Changing a minibinder against a YlxR domain-containing protein

The target is a YlxR domain-containing protein, with this sequence: MKKRKIPMRKDLLTDTMQPKKELVRIVIDKEKNVSVDPTGKKAGRGAYVSLDPTKIKVAKEKHILDRSLGAKVPDGFYDELYSYVDHQKARKELFGDK

The starting binder is: NEEEEEGASEDAMSEEELQEEAAIIMEEFEQMGEVLKGHPKTYKIFKKLTKEFIKLVEAGDYVAAFELNWKPMPRIQKRVLYLKKQEEAAQ

Predicted starting complex, target first:
């Protein structure tokens, strides 16, 4: 049985360290396109953001990711984050927290 | 800033983790299918997405496979959730 250390990553929405399982990887490529990367396999510069809809809403309103990523992040990307959170909630409600 | 690399993250899911997640998703699709069998239009769309998911997993394209699960599939998941709640309320 391996002793657990929960991996921690900086949440760009709050600038705090959080358990990686509470976050999703996002990636920005050299053309400044931003996308969600749950598998960690997409090419580009990676960062982590909260799966918390309230924090995402605040981040959209304040454009928090623009400074953190050094690029204009379109509102559509924050909407994509919302969709990913909704997906995770639906899976949990339908199939349980497994 | 040239330190960022083209390539997979250090936190990338291993092949074993990808296979495990794909298996979980297929179990979820099986359960959704049982609910959707009585709803032909939604079931047809759902089956098409499921076939695409399997094809992508067999090709090893887990990025594309899992995007099917969180981009187009959520609308169907919400319908399944609604239908399951109606079944529970009727009991």
């Amino acid at each position: 049985m391996k002793k657990r250390k929960i991996p921690m990553r900086k949440d760009l929405l709050t600038d705090t360290m959080q358990p990686k399982k509470e976050l999703v990887r996002i990636v920005i490529d050299k053309e400044k396109n931003v996308s969600v990367d749950p598998t960690g396999k997409k090419a580009g510069r990676g960062a982590y953001v909260s799966l918390d809809p309230t924090k995402i809403k605040v981040a959209k309103e304040k454009h928090i990711l623009d400074r953190s990523l050094g690029a204009k992040v379109p509102d559509g990307f924050y909407d994509e984050l919302y969709s990913y959170v909704d997906h995770q909630k639906a899976r949990k409600e339908l199939f349980g927290d497994k | 800033n040239e330190e960022e690399e083209e390539g997979a993250s250090e936190d990338a899911m291993s092949e074993e983790e990808l296979q495990e997640e794909a298996a979980i998703i297929m179990e979820e699709f099986e359960q959704m299918g049982e609910v959707l069998k009585g709803h032909p239009k939604t079931y047809k769309i759902f089956k098409k997405l499921t076939k695409e998911f399997i094809k992508l997993v067999e090709a090893g394209d887990y990025v594309a496979a899992f995007e099917l699960n969180w981009k187009p599939m959520p609308r169907i998941q919400k319908r399944v959730l609604y239908l399951k709640k109606q079944e529970e309320a009727a009991q």

Every structure and outcome here is a computed prediction, and none has been measured in an experiment.

What happens when the starting binder takes Val63Lys + Lys71His? The mutant is computed to be unfavorable. Val63, in helix 3, rests against the target's Lys41 and Lys42, and lysine there puts a positive charge beside Lys42. His71 gives up the salt bridge to the target's Glu80. Repulsion and lost attraction may both contribute.

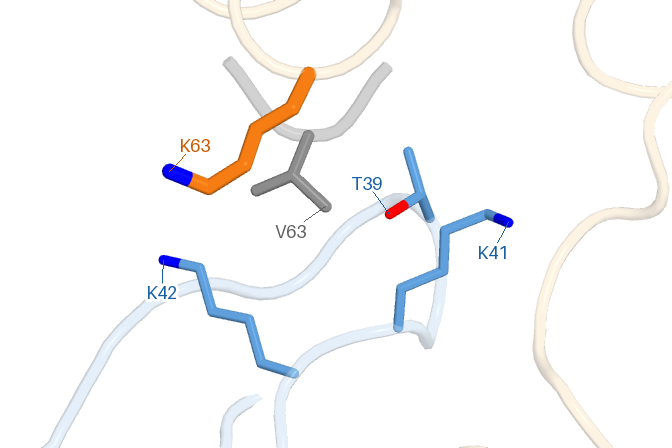
Val63Lys near the target's Thr39, Lys41 and Lys42, with the old side chain gray, the new one orange and target residues blue. Here and below, any dashes link polar atoms that lie close in one sampled model; the text counts only contacts that most of the models share.

How does Glu4Asp + Trp70Gly fare? The prediction is unfavorable. Trp70, in helix 3, spreads its rings across the target's Val36, Glu80, Tyr84 and His87, whereas glycine only grazes His87. Asp4 settles against the target's Gly46, probably too little to repay the loss of so much buried surface.

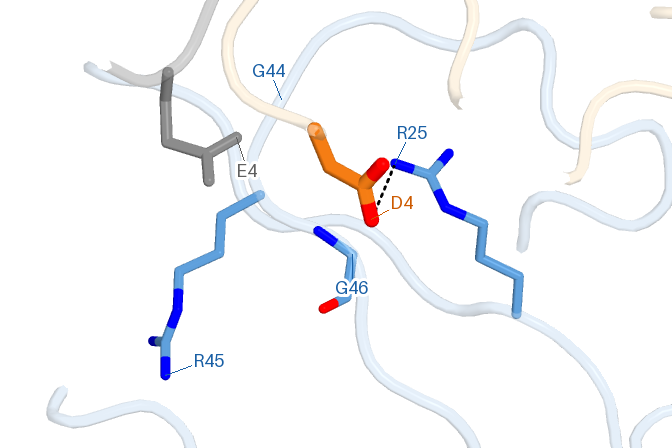
Glu4Asp by the target's Arg25, Gly44, Arg45 and Gly46, with the old binder laid onto the new pose.

What about Asp11Pro + Lys71Tyr? This pair is computed to be unfavorable. Asp11, in the opening loop, forms salt bridges with the target's Arg9 and Lys20 and a hydrogen bond with Tyr48, all of which proline loses. Tyr71 touches the target's Glu80 but cannot pair with its charge, and the binder shifts position.

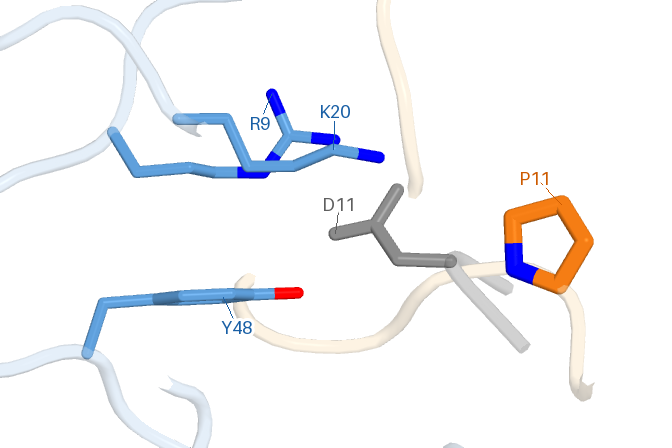
Asp11Pro with the target's Arg9, Lys20 and Tyr48.

What comes of Asn1Ser + Ser9Asn? The mutant is computed to be favorable and becomes the current lead. Position 1 holds no lasting contact either way. Ser9 only brushes the target's Gly40, while the longer asparagine hydrogen-bonds to that residue's backbone and lies against Arg25. This is the likelier source of the gain, though neither change is tested alone.

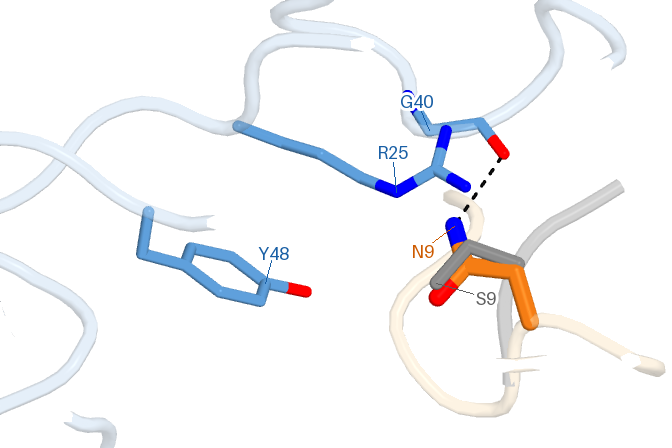
Ser9Asn with the target's Arg25, Gly40 and Tyr48.

How does the current lead respond to Ser1Arg + Leu81Phe? Unfavorably, by the computation. Arg1 finds no stable partner. In helix 4, Leu81 touches the target's Glu93 and Leu94, but phenylalanine keeps only Leu94, and the binder's Val80 loses its own hold on that leucine. The rigid ring may fit this patch less well.

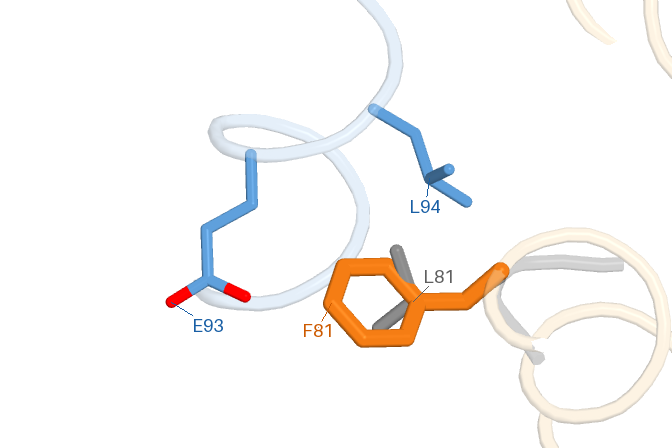
Leu81Phe with the target's Glu93 and Leu94.

What does Glu2Gln + Glu6Met do? It is computed to be about neutral, so the current lead stays. Position 2 leaves the target's Lys10, position 6 loses a faint touch on Gly44, and the binder's Glu3 drops its salt bridge to Arg45. These contacts near the chain's tip appear dispensable.

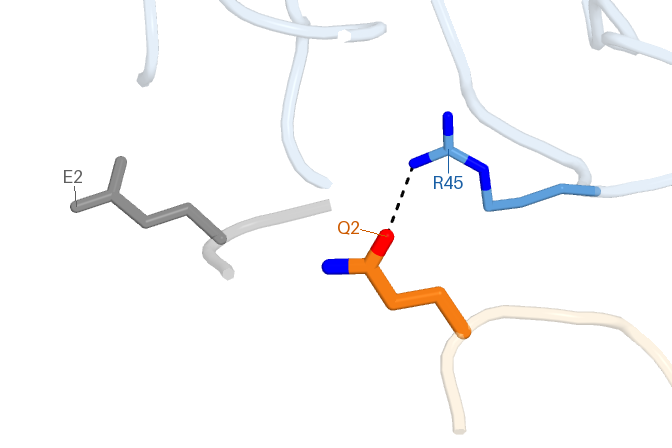
Glu2Gln and the target's Arg45, with the old binder laid onto the new pose.

Where does Met13Leu + Asn69Asp lead? To an unfavorable prediction. Leu13 preserves methionine's packing and backbone hydrogen bond with the target's Thr39. Asn69, in helix 3, hydrogen-bonds to the target's His87, but aspartate makes no lasting contact. Exchanging the neutral amide for a charge is therefore the more plausible cause.

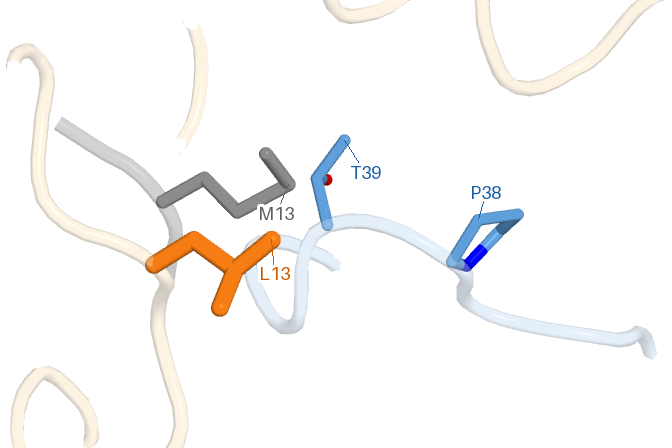
Met13Leu with the target's Pro38 and Thr39.

What follows from Ser1Gly + Glu10Arg? The computed result is essentially unchanged, and the mutant is not kept. Gly1 grazes the target's Leu12, while Arg10 replaces a salt bridge to the target's Arg9 with a like charge. Perhaps a flexible loop side chain can accommodate this, but the contacts do not explain the tolerance.

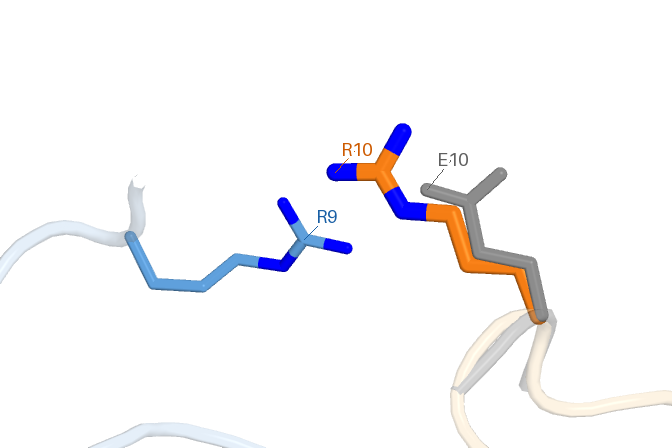
Glu10Arg beside the target's Arg9.

And Glu5Met + Glu67Tyr? Together they are computed to be unfavorable. Met5 loses only a slight contact with the target's Arg45. Glu67, in helix 3, pairs with the target's Lys42, whereas uncharged tyrosine merely skims Glu80. The binder's Glu3 and Glu10 also lose their salt bridges, but the earlier mutants tolerate those losses, pointing toward position 67.

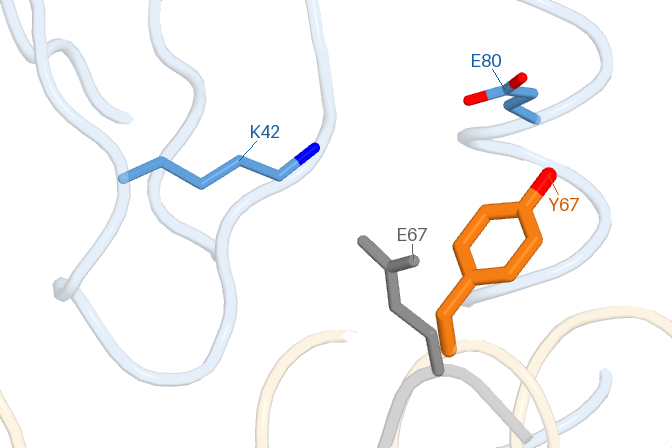
Glu67Tyr with the target's Lys42 and Glu80.

How does Glu3Ser + Ile25Pro turn out? It is predicted to be unfavorable. Ser3 forfeits the salt bridge to the target's Arg45. Position 25 hardly meets the target's Arg91 before or after, but it lies in helix 1, which proline could distort. Consistent with that, the binder's Glu21, a turn away, loses its salt bridge to Arg91.

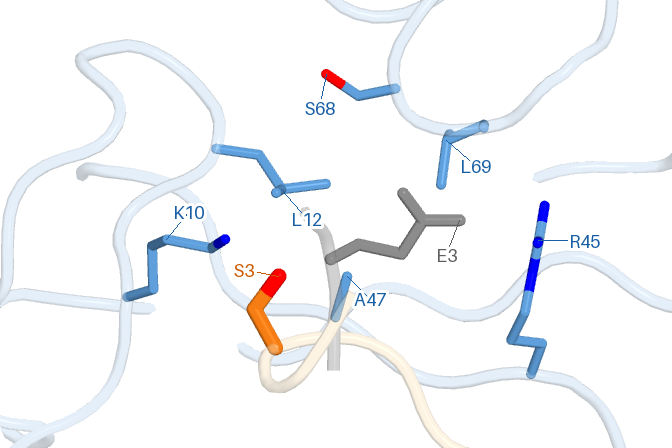
Glu3Ser with the target's Lys10, Leu12, Arg45, Ala47, Ser68 and Leu69.

What is the effect of Glu5Trp + Glu6Trp? The prediction stays about level, leaving the current lead in place. Where the glutamates make only glancing contacts, Trp5 lies on the target's Arg45 and Trp6 on Lys30, while the binder's Glu3 loses its salt bridge. Extra bulk in this loop brings no evident net benefit.

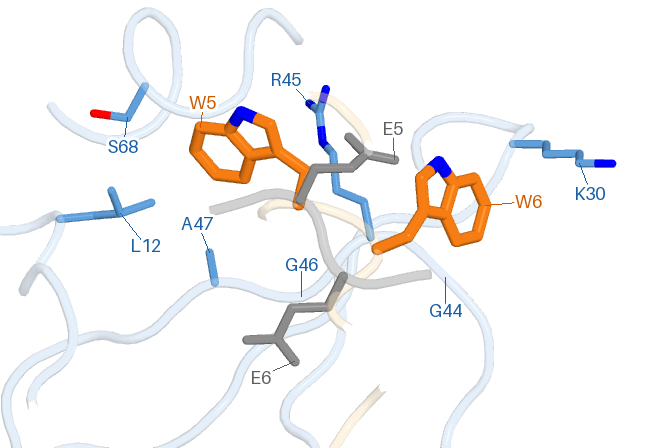
Glu5Trp + Glu6Trp with the target's Leu12, Lys30, Gly44, Arg45, Gly46, Ala47 and Ser68.

What happens with Lys55Ala + Met73Gly? This mutant is computed to be favorable and takes over as the current lead. Neither position holds a lasting target contact, before or after. Around position 73, however, the binder's Pro72 now meets the target's Ser83 and Arg75 pairs with Asp86, while Pro74 leaves His87. Glycine may let this loop resettle, although Ala55, in helix 2, could also contribute.

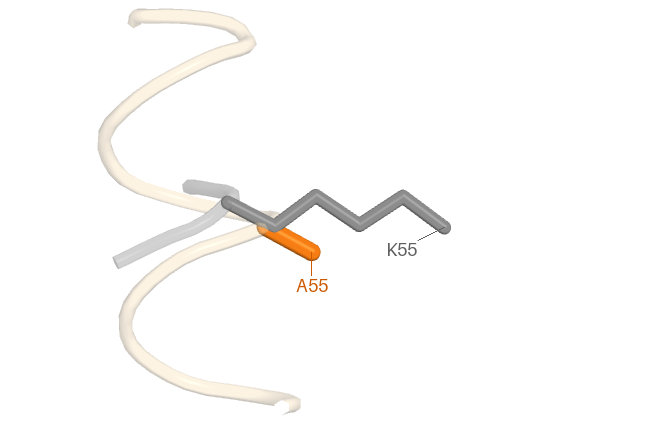
Lys55Ala, with no target residue close enough to be drawn.

How about Asn69His + Tyr82Glu? The computation rates it unfavorable. His69 still touches and hydrogen-bonds to the target's His87, but the bond from its backbone is gone. Position 82, in helix 4, has no stable contact either way. Far off, the binder's Glu3 and Glu4 let go of the target's Arg45, Arg25 and Gly46, so the cause is hard to localize.

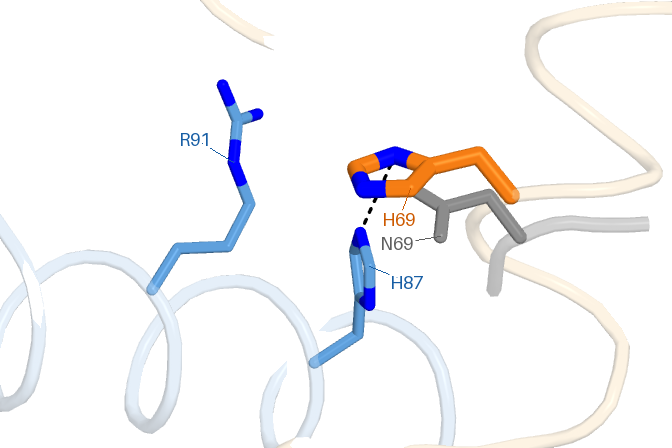
Asn69His with the target's His87 and Arg91.

What does Glu2Asp + Asp11Asn bring? An unfavorable computed outcome. Asp2 leaves the target's Lys10, a loss tolerated earlier. Asn11 hydrogen-bonds to the target's Lys20 and Tyr48 but lacks the charge for salt bridges to Arg9 and Lys20, suggesting that polarity alone is insufficient here. The same Glu3 and Glu4 contacts disappear again.

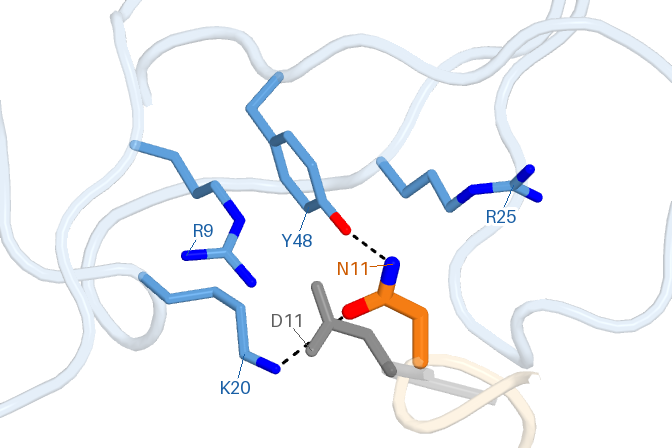
Asp11Asn with the target's Arg9, Lys20, Arg25 and Tyr48.

How does the current lead take Ala12Leu + Met13His? The pair is computed to be strongly unfavorable. Ala12 sits against the target's Gly40, whereas leucine meets Lys41 instead. His13 still touches the target's Thr39 but loses the backbone hydrogen bond, and the Glu3 and Glu4 contacts lapse too. A larger residue at 12 may pry the loop away.

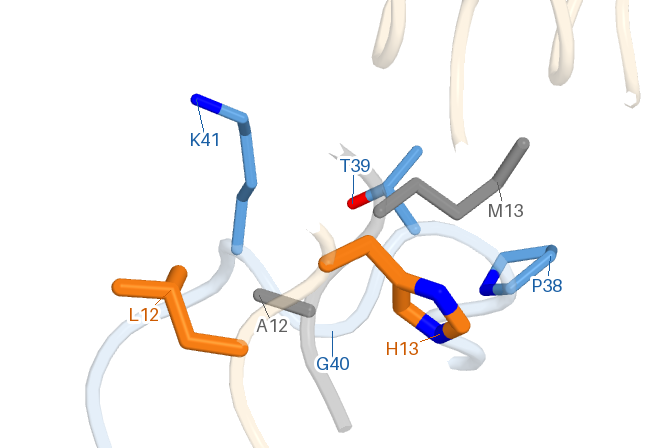
Ala12Leu + Met13His with the target's Pro38, Thr39, Gly40 and Lys41.

What results from Ala12Gln + Glu67Trp? The prediction is markedly unfavorable. Gln12 reaches both Gly40 and Lys41 of the target, and Trp67 trades the Lys42 salt bridge for contact with Glu80. The binder's Glu3 and Glu4 again lose contacts. Crowding at 12 and lost charge at 67 would fit the earlier mutants, though their shares cannot be separated.

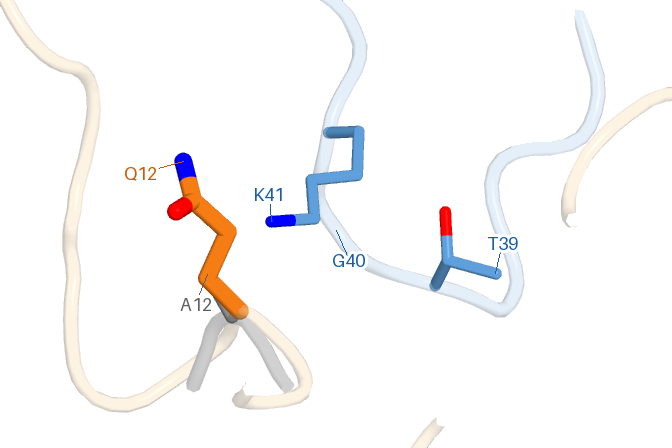
Ala12Gln with the target's Thr39, Gly40 and Lys41.

The best design overall carries Asn1Ser + Ser9Asn + Lys55Ala + Met73Gly. It is computed to be far more favorable than the start, with a confidently predicted interface.

Its sequence is: SEEEEEGANEDAMSEEELQEEAAIIMEEFEQMGEVLKGHPKTYKIFKKLTKEFIALVEAGDYVAAFELNWKPGPRIQKRVLYLKKQEEAAQ

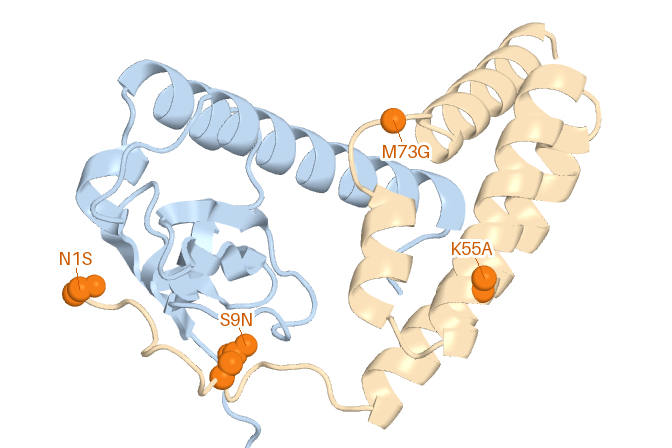
The final complex, with the target pale blue, the binder pale orange and side chains that differ from the start as orange spheres.

So what does this target want from a binder? Allowing that every change is tested in a pair, the predictions favor acidic side chains facing its basic loops and strands, especially Asp11 against the target's Arg9 and Lys20 and Glu67 against Lys42. Beside the target's Thr39 and Gly40, they favor an amide at binder position 9, a small residue at 12 and an intact backbone hydrogen bond at 13.

Along the target's last helix, they favor a large aromatic at binder position 70, asparagine at 69 facing His87, and the aliphatic Val80 and Leu81 against Leu94. Glycine at 73 with alanine at 55 also fares well. The best model keeps the binder's Glu21 and Glu28 on the target's Arg91, Met32 on Phe95, and Arg75, Lys78 and Lys85 facing Asp86 and Glu93, though none of these binder residues is varied.

The predictions argue against bulk at binder position 12, positive charge at 63, removing the charge at 11, 67 or 71, and proline within helix 1. Positions 1, 2, 5, 6 and 10 appear more forgiving.